The target is an SRPBCC domain-containing protein from Nocardiopsis.

Target sequence: MSAQDSRDARDAISCRVTVDAPPSSVWRLATSPEGLCRWFAFDGAEVEAVPGGAAAFTWKEHGTYRGVVEQADPGRVFAFRWSLDPGADPLPGRSTRVELRLRPEEGGGTRVELRETGFEDLPLPEGRRRDHAEENTRAWQVGLALLKEAAEADRHT

Starting minibinder: MRRRRSRYDVDLDDPEVVEALAELVASWKPGEPPSASARERLRERFPGNPMLAEALLEFVERYPR

Backbone model:
Amino acid sequence: MSAQDSRDARDAISCRVTVDAPPSSVWRLATSPEGLCRWFAFDGAEVEAVPGGAAAFTWKEHGTYRGVVEQADPGRVFAFRWSLDPGADPLPGRSTRVELRLRPEEGGGTRVELRETGFEDLPLPEGRRRDHAEENTRAWQVGLALLKEAAEADRHT
Amino acid sequence: MRRRRSRYDVDLDDPEVVEALAELVASWKPGEPPSASARERLRERFPGNPMLAEALLEFVERYPR
Repeated sequence: MSAQDSRDARDAISCRVTVDAPPSSVWRLATSPEGLCRWFAFDGAEVEAVPGGAAAFTWKEHGTYRGVVEQADPGRVFAFRWSLDPGADPLPGRSTRVELRLRPEEGGGTRVELRETGFEDLPLPEGRRRDHAEENTRAWQVGLALLKEAAEADRHT
Repeated sequence: MRRRRSRYDVDLDDPEVVEALAELVASWKPGEPPSASARERLRERFPGNPMLAEALLEFVERYPR
């Protein structure tokens, strides 16, 4: 995969949702173990939300996927790399980068934009890389719906 | 018209995206958690990324309608 791959051929994920809750609430759901278990890492999470901090996400049917935090700008941007395989270090070429951007909306809500990139560098046949990106897109779609529901439920409690 | 979003480009504010998710969720009986065989069938539907199946199972269990 190279820079000549157009955005039409690129396996870059972009998922978005508007949440009726402030950016600080969404940030907490995205960066705390308790929050992550509600929409993403259902069987456990560890996150040091600082650049270079360790991350770990557990699904009991699949194991623990290790990551490293690349950016943590509270209430605005959270980004990490995470490994393709459970138990493996999130090395370049064996990991993808996930980025959540939070933008405040009028009325106190938050526009959430999730991007995942780096599928082109994974050590998989091209067909498998595309399937992986498509499946992760569906997983983020469901995950962001859960994030929205959790954030809005907390606001209305 | 022929220009469509990439299959990797999803906006949950889009009514068509919300409707597709609602249809997927509605394939489960309302208020009833998935059986063990239903869980295995869902995982088999998405064999390349079982994390998708886990997200769907969590959604149905937490928000049955």

All structures and effects on binding described here are computed, not measured.

## Step 1: Positions 50, 51 and 64

The binder's edits are Pro50 to Ala, Met51 to Phe and Pro64 to Ala. In its third helix, Pro50 touches target His62 and Met51 meets target Trp59 and Trp82; Pro64 has no lasting contact. Predicted affinity increases, and this design becomes the parent, the basis for further edits. Ala50 adds target Tyr65, while Phe51 adds target Phe40, Ala139 and Trp140. A ring probably fills this aromatic pocket better, although no edit is isolated.

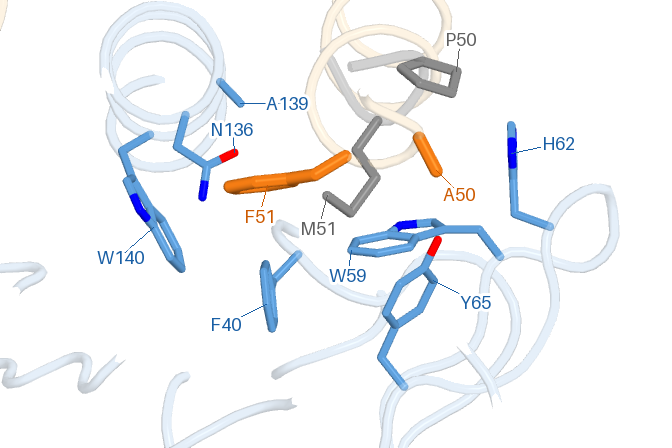
Met51 to Phe and Pro50 to Ala, with old side chains gray, new ones orange, and target residues including Trp59, Tyr65 and Trp140 blue. Here and below, any dashes link polar atoms that lie close in one sampled model; only those that persist from model to model count as bonds in the text.

## Step 2: Positions 43 and 50

Arg43 to Glu alters a second-helix contact with target Glu61 and His62, and Ala50 to Leu enlarges the residue against target His62 and Tyr65. Computed binding goes down sharply, leaving no reliable placement. Repulsion from Glu61 and crowding by leucine are both plausible.

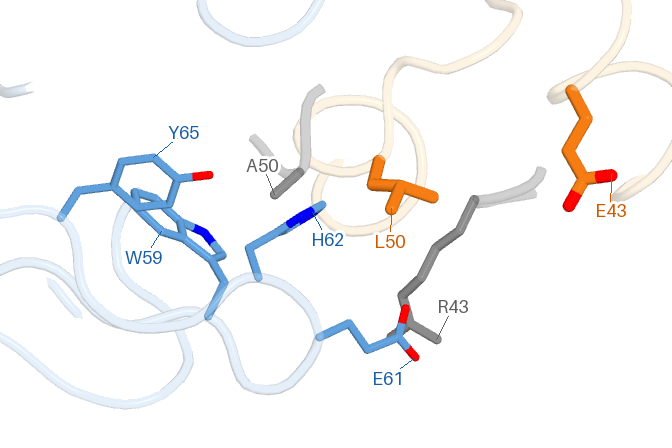
Ala50 to Leu and Arg43 to Glu near target Glu61, His62 and Tyr65.

## Step 3: Positions 42, 51 and 63

Leu42 to Ile, Phe51 to Leu and Tyr63 to Phe come together. Leu42 has no stable partner, Phe51 occupies the aromatic pocket, and Tyr63 touches target Glu149. The calculation strongly disfavors the variant and cannot place it with confidence. An underfilled pocket may contribute.

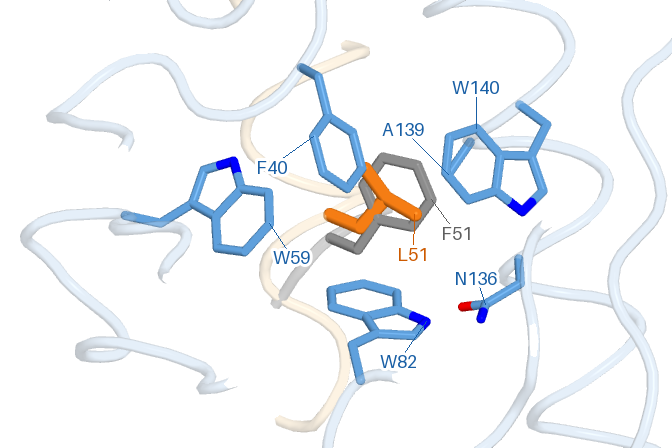
Phe51 to Leu among target Phe40, Trp59, Trp82 and Trp140.

## Step 4: Positions 13 and 21

The edits are Asp13 to Met and Leu21 to Trp. Loop residue Asp13 hydrogen-bonds to target Thr18 and pairs with target Arg111; Leu21, in the first helix, touches target Gln141. Predicted affinity is essentially unchanged, so the parent stays. Neither new residue holds a contact, suggesting that the old interactions are dispensable.

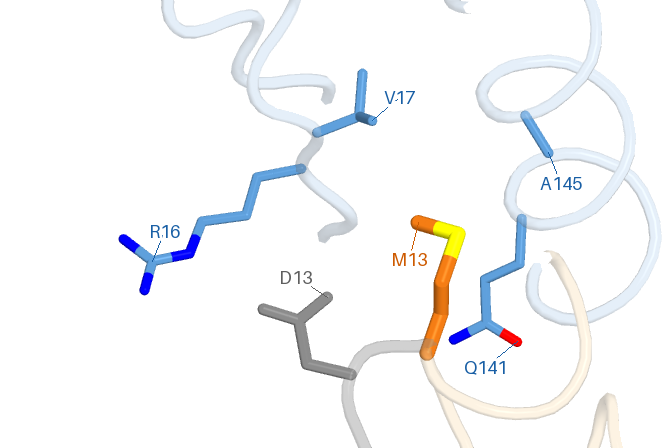
Asp13 to Met, the old binder overlaid on the new pose, with target Arg16, Val17 and Gln141.

## Step 5: Positions 46 and 51

Phe46 to Tyr changes a loop residue that grazes target Arg138, and Phe51 to Leu removes the ring from the pocket. This variant is expected to be a weaker binder. Tyr46 remains peripheral, while Leu51 retains only target Trp59, which suggests that hydrophobicity without sufficient reach serves the pocket poorly.

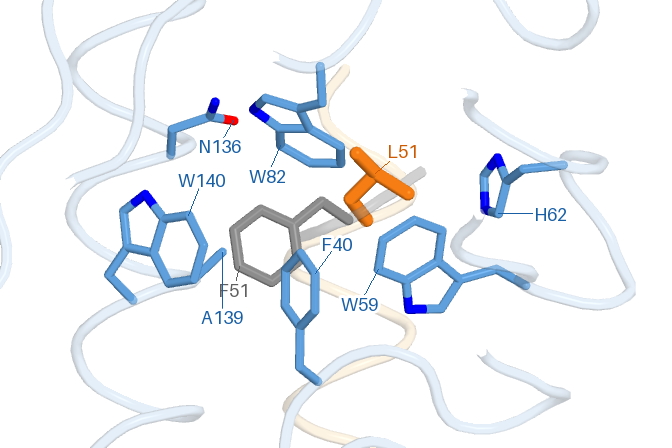
Phe51 to Leu with target Trp59, Trp82 and Trp140.

## Step 6: Positions 46, 49 and 54

This step combines Phe46 to Gln, at the interface's edge, with Asn49 to Tyr and Glu54 to Gln. Asn49 hydrogen-bonds to target Glu135 and Asn136; Glu54 bonds to target His62 and rests against target Phe42 and Trp59. Predicted affinity decreases greatly, and the binder's position becomes uncertain. Disrupted hydrogen bonding around the start of the third helix may be responsible.

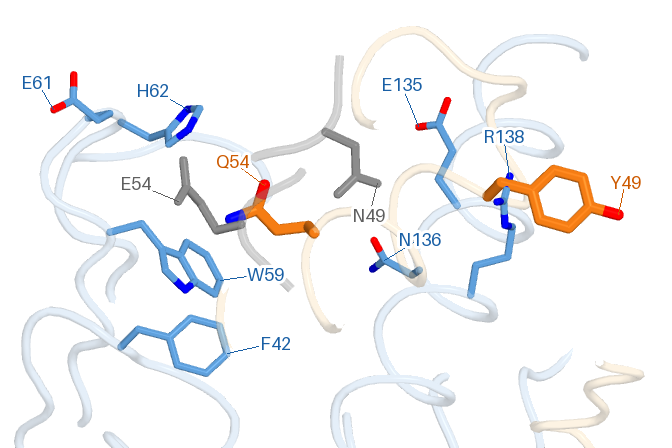
Glu54 to Gln and Asn49 to Tyr, overlaid on the parent's pose, with target His62, Glu135 and Asn136.

## Step 7: Positions 50 and 58

Ala50 to Leu, facing target His62 and Tyr65, is paired with Glu58 to Arg, facing target Phe42. Computed binding goes down steeply, and no dependable complex emerges. The leucine shared with step 2 points to crowding, though the charge reversal could also matter.

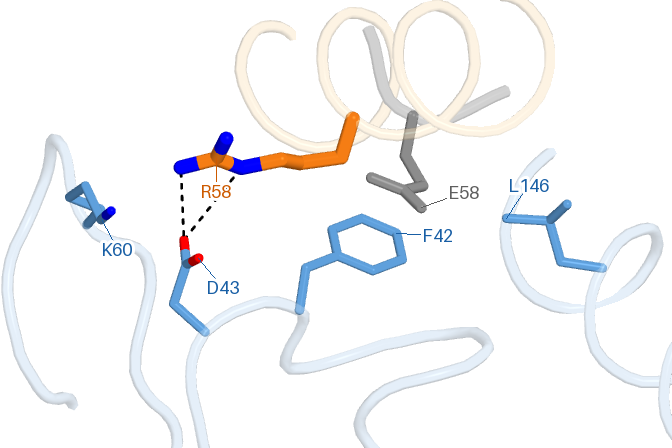
Glu58 to Arg near target Phe42, Asp43 and Lys60.

## Step 8: Positions 8, 54 and 58

The edits are Tyr8 to Asn, Glu54 to Lys and Glu58 to Tyr. Tyr8 lies against target Ile13, Ala133 and Glu134, both binder glutamates touch target Phe42, and Glu54 bonds to target His62. The combination is heavily disfavored by the calculation. Without a trustworthy structure, losing the ring at 8 or the His62 bond remains only a candidate cause.

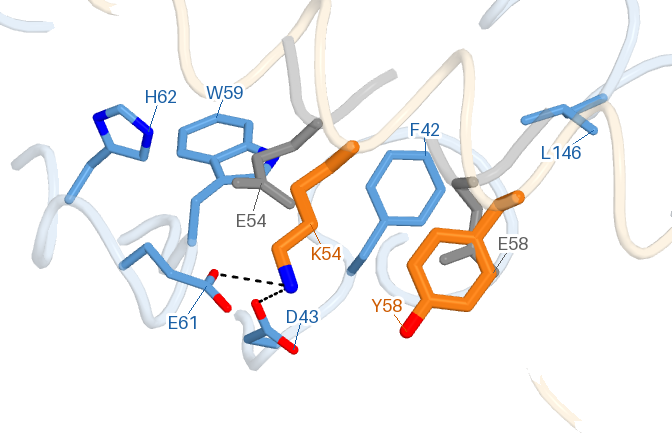
Glu54 to Lys and Glu58 to Tyr near target Phe42, Trp59 and His62.

## Step 9: Positions 21 and 46

Leu21 to Gln and Phe46 to Ala replace hydrophobic residues that touch target Gln141 and skim target Arg138, respectively. Computed binding holds level, and the parent is retained. Gln21 hydrogen-bonds to the Gln141 backbone, while Ala46 makes no persistent contact. Neither original side chain appears essential.

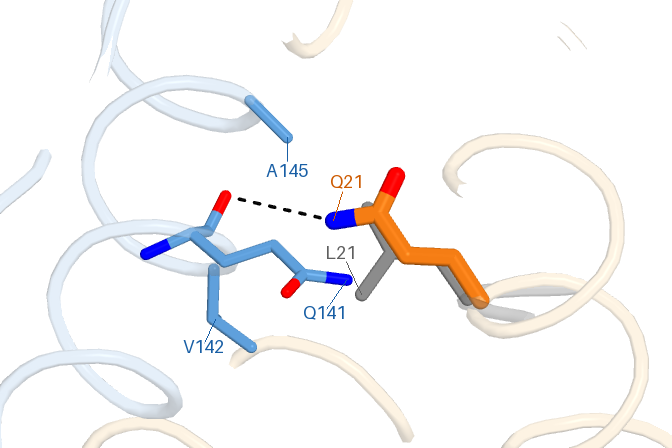
Leu21 to Gln beside target Gln141, Val142 and Ala145.

## Step 10: Positions 50, 58 and 62

The third helix receives Ala50 to Ser, Glu58 to Phe and Arg62 to Asp. On the target, the first site meets His62 and Tyr65, the second Phe42, and the third the backbone of Arg38. A much weaker binder is expected, with no settled orientation. Burying a hydroxyl at 50 could be costly, but the edits cannot be separated.

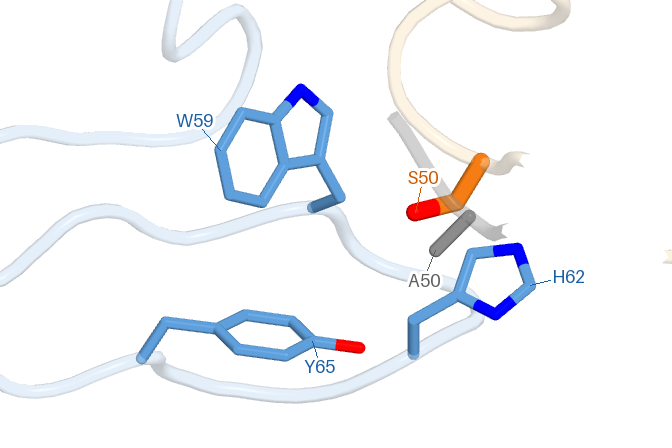
Ala50 to Ser near target Trp59, His62 and Tyr65.

## Step 11: Positions 8 and 12

Tyr8 to Phe and Leu12 to Val flank the binder's strand. Tyr8 hydrogen-bonds to the backbone of target Arg130, and Leu12 sits among target Val17, Gln141, Leu144 and Ala145. Computed binding goes up, and both edits enter the parent. Phe8 gives up that bond but stays against target Ala133 and Glu134; Val12 keeps its neighbors and also leans on target Arg16. Valine's preference for extended backbones may steady the strand pairing.

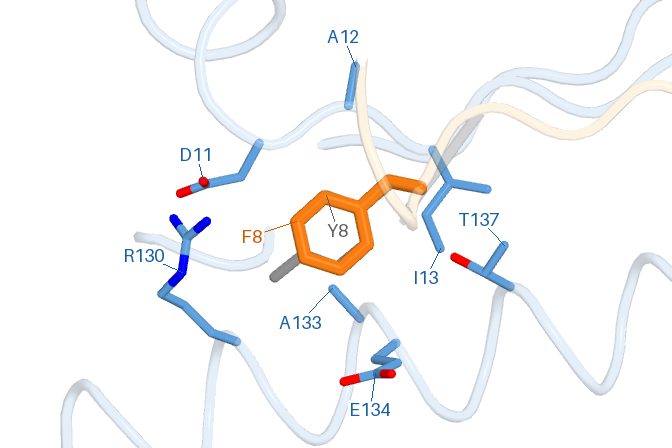
Tyr8 to Phe near target Arg130, Ala133 and Glu134.

## Step 12: Positions 46 and 50

Phe46 to His alters a glancing contact with target Glu135, and Ala50 to Ser adds a hydroxyl beside target His62 and Tyr65. Predicted affinity decreases markedly. Neither new residue keeps hold of the target, and binder Phe51 loses target Asn136. Since position 46 tolerates alanine in step 9, serine is the likelier cause, perhaps through its polarity or lower helix propensity.

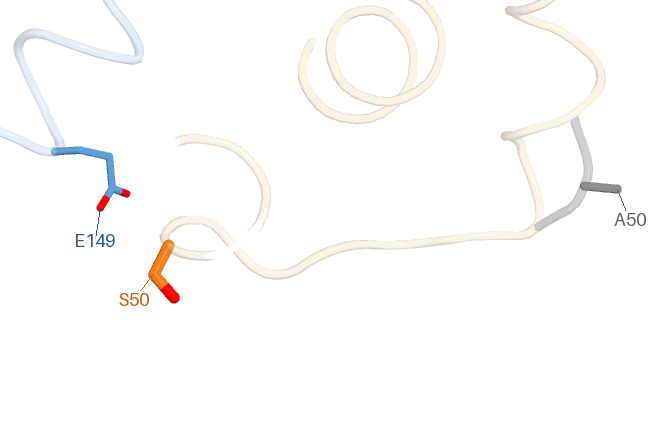
Ala50 to Ser, the old binder overlaid on the new pose, with target Glu149.

## Step 13: Positions 9 and 59

Asp9 to Phe replaces a strand residue salt-bridged to target Arg16, and Phe59 to Ser replaces a ring resting on target Val142. Computed binding goes far down, and the arrangement of the complex is unresolved. Removing a charge pair and a hydrophobic contact may loosen the strand and helix together.

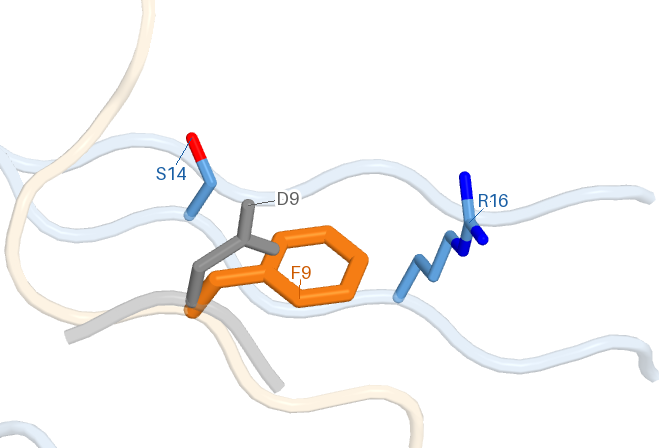
Asp9 to Phe beside target Ser14 and Arg16.

## Step 14: Positions 9 and 58

Asp9 to Thr again changes the partner of target Arg16, while Glu58 to Trp enlarges a residue touching target Phe42 and Leu146. The calculation strongly disfavors the pair. Trp58 gains no partners, and Thr9 touches target Ser14 but forms no salt bridge. Binder Asp11 switches its bridge from target Arg111 to Arg16, and binder Asp13 also loses Arg111, so weakened charge pairing may contribute.

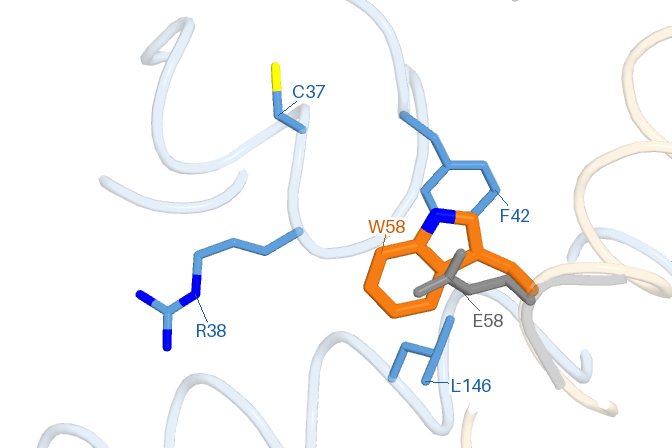
Glu58 to Trp near target Phe42 and Leu146.

## Step 15: Positions 49 and 52

The edits are Asn49 to Lys and Leu52 to Tyr. Along a target helix, the asparagine hydrogen-bonds to His132, Glu135 and Asn136, and the leucine nestles against Glu135, Arg138 and Ala139. Predicted affinity decreases severely, with no credible docking. The longer side chains may not fit this close approach.

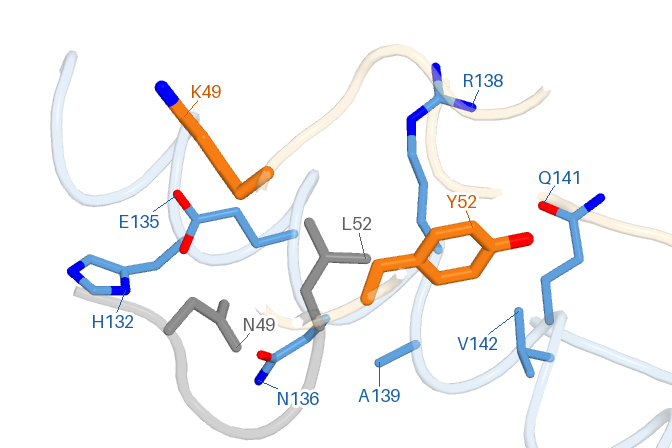
Leu52 to Tyr and Asn49 to Lys near target Glu135, Asn136 and Ala139.

## Step 16: Positions 17 and 27

Val17 to Ser changes a first-helix residue lying against target Gln141, and Ser27 to Glu changes a loop residue without a regular partner. The result is expected to be a stronger binder and becomes the parent. Ser17 adds a side-chain hydrogen bond to Gln141, and binder Ala20 and Leu21 reach target Arg138. The small polar residue may let the helix settle closer, although Glu27, still out of contact, could help indirectly.

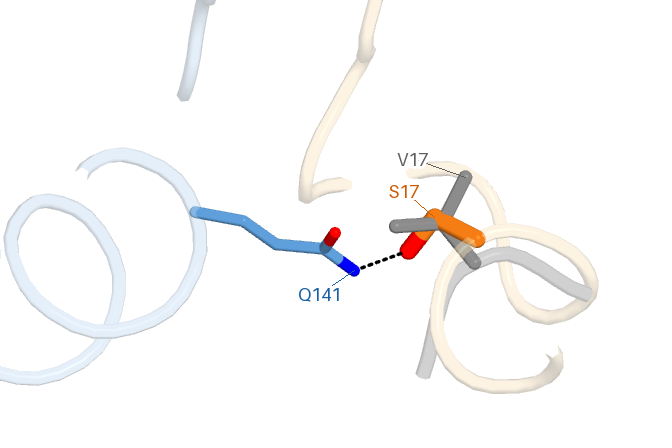
Val17 to Ser beside target Gln141.

## Step 17: Positions 8, 58 and 63

Phe8 to Tyr, beside target Ala133 and Glu134, joins Glu58 to Ala and Tyr63 to Phe. Glu58 touches target Phe42, and Tyr63 hydrogen-bonds to target Glu149. Computed binding scarcely moves, so the edits are not kept. Tyr8 regains its bond to target Arg130, Ala58 still meets Phe42, and Phe63 loses Glu149. These differences may be minor or may cancel.

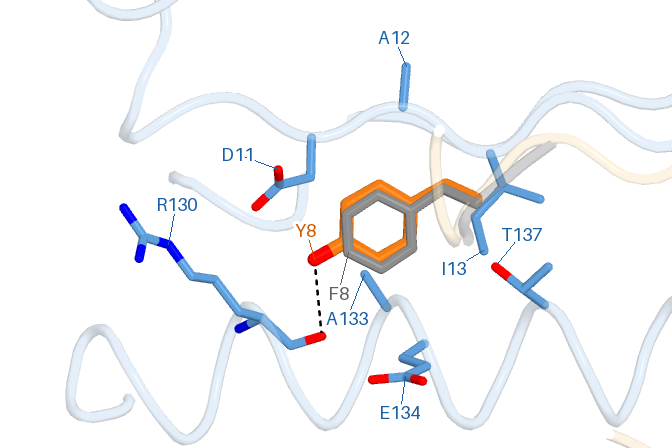
Phe8 to Tyr near target Ile13, Arg130 and Glu134.

## What the predictions favor

The best design comes from step 16, with predicted affinity far above that of the start. It carries Tyr8 to Phe, Leu12 to Val, Val17 to Ser, Ser27 to Glu, Pro50 to Ala, Met51 to Phe and Pro64 to Ala.

Final sequence: MRRRRSRFDVDVDDPESVEALAELVAEWKPGEPPSASARERLRERFPGNAFLAEALLEFVERYAR

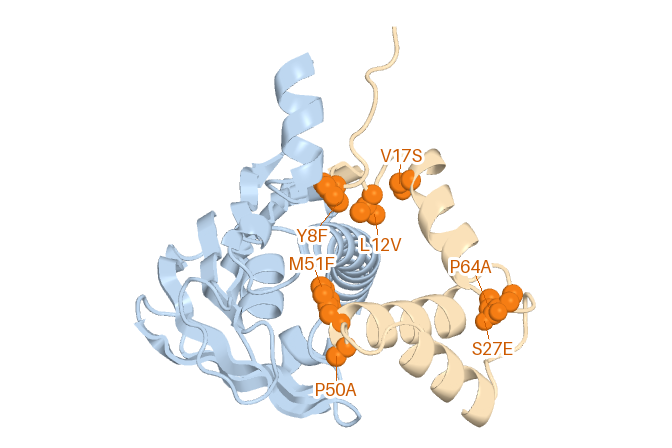
The final complex, with the target pale blue, the binder pale orange and side chains differing from the start as orange spheres.

In and just before the binder's third helix, the predictions favor phenylalanine at 51 for the target's aromatic pocket, a small nonpolar residue at 50, hydrogen-bonding Asn49 and Glu54, and hydrophobic Leu52 and Phe59. Around the strand that pairs with target Ser14 and Arg16, they favor an aromatic ring at 8, an acid at 9 and valine at 12. Serine at 17 appears to suit target Gln141, while binder positions 13, 21 and 63 seem more permissive.

Designs disfavored by the calculation carry leucine or serine at 50, leucine at 51, larger residues at 49, 52 or 58, or no acid at 9 or 54. Because every step combines edits, each of these preferences remains an inference.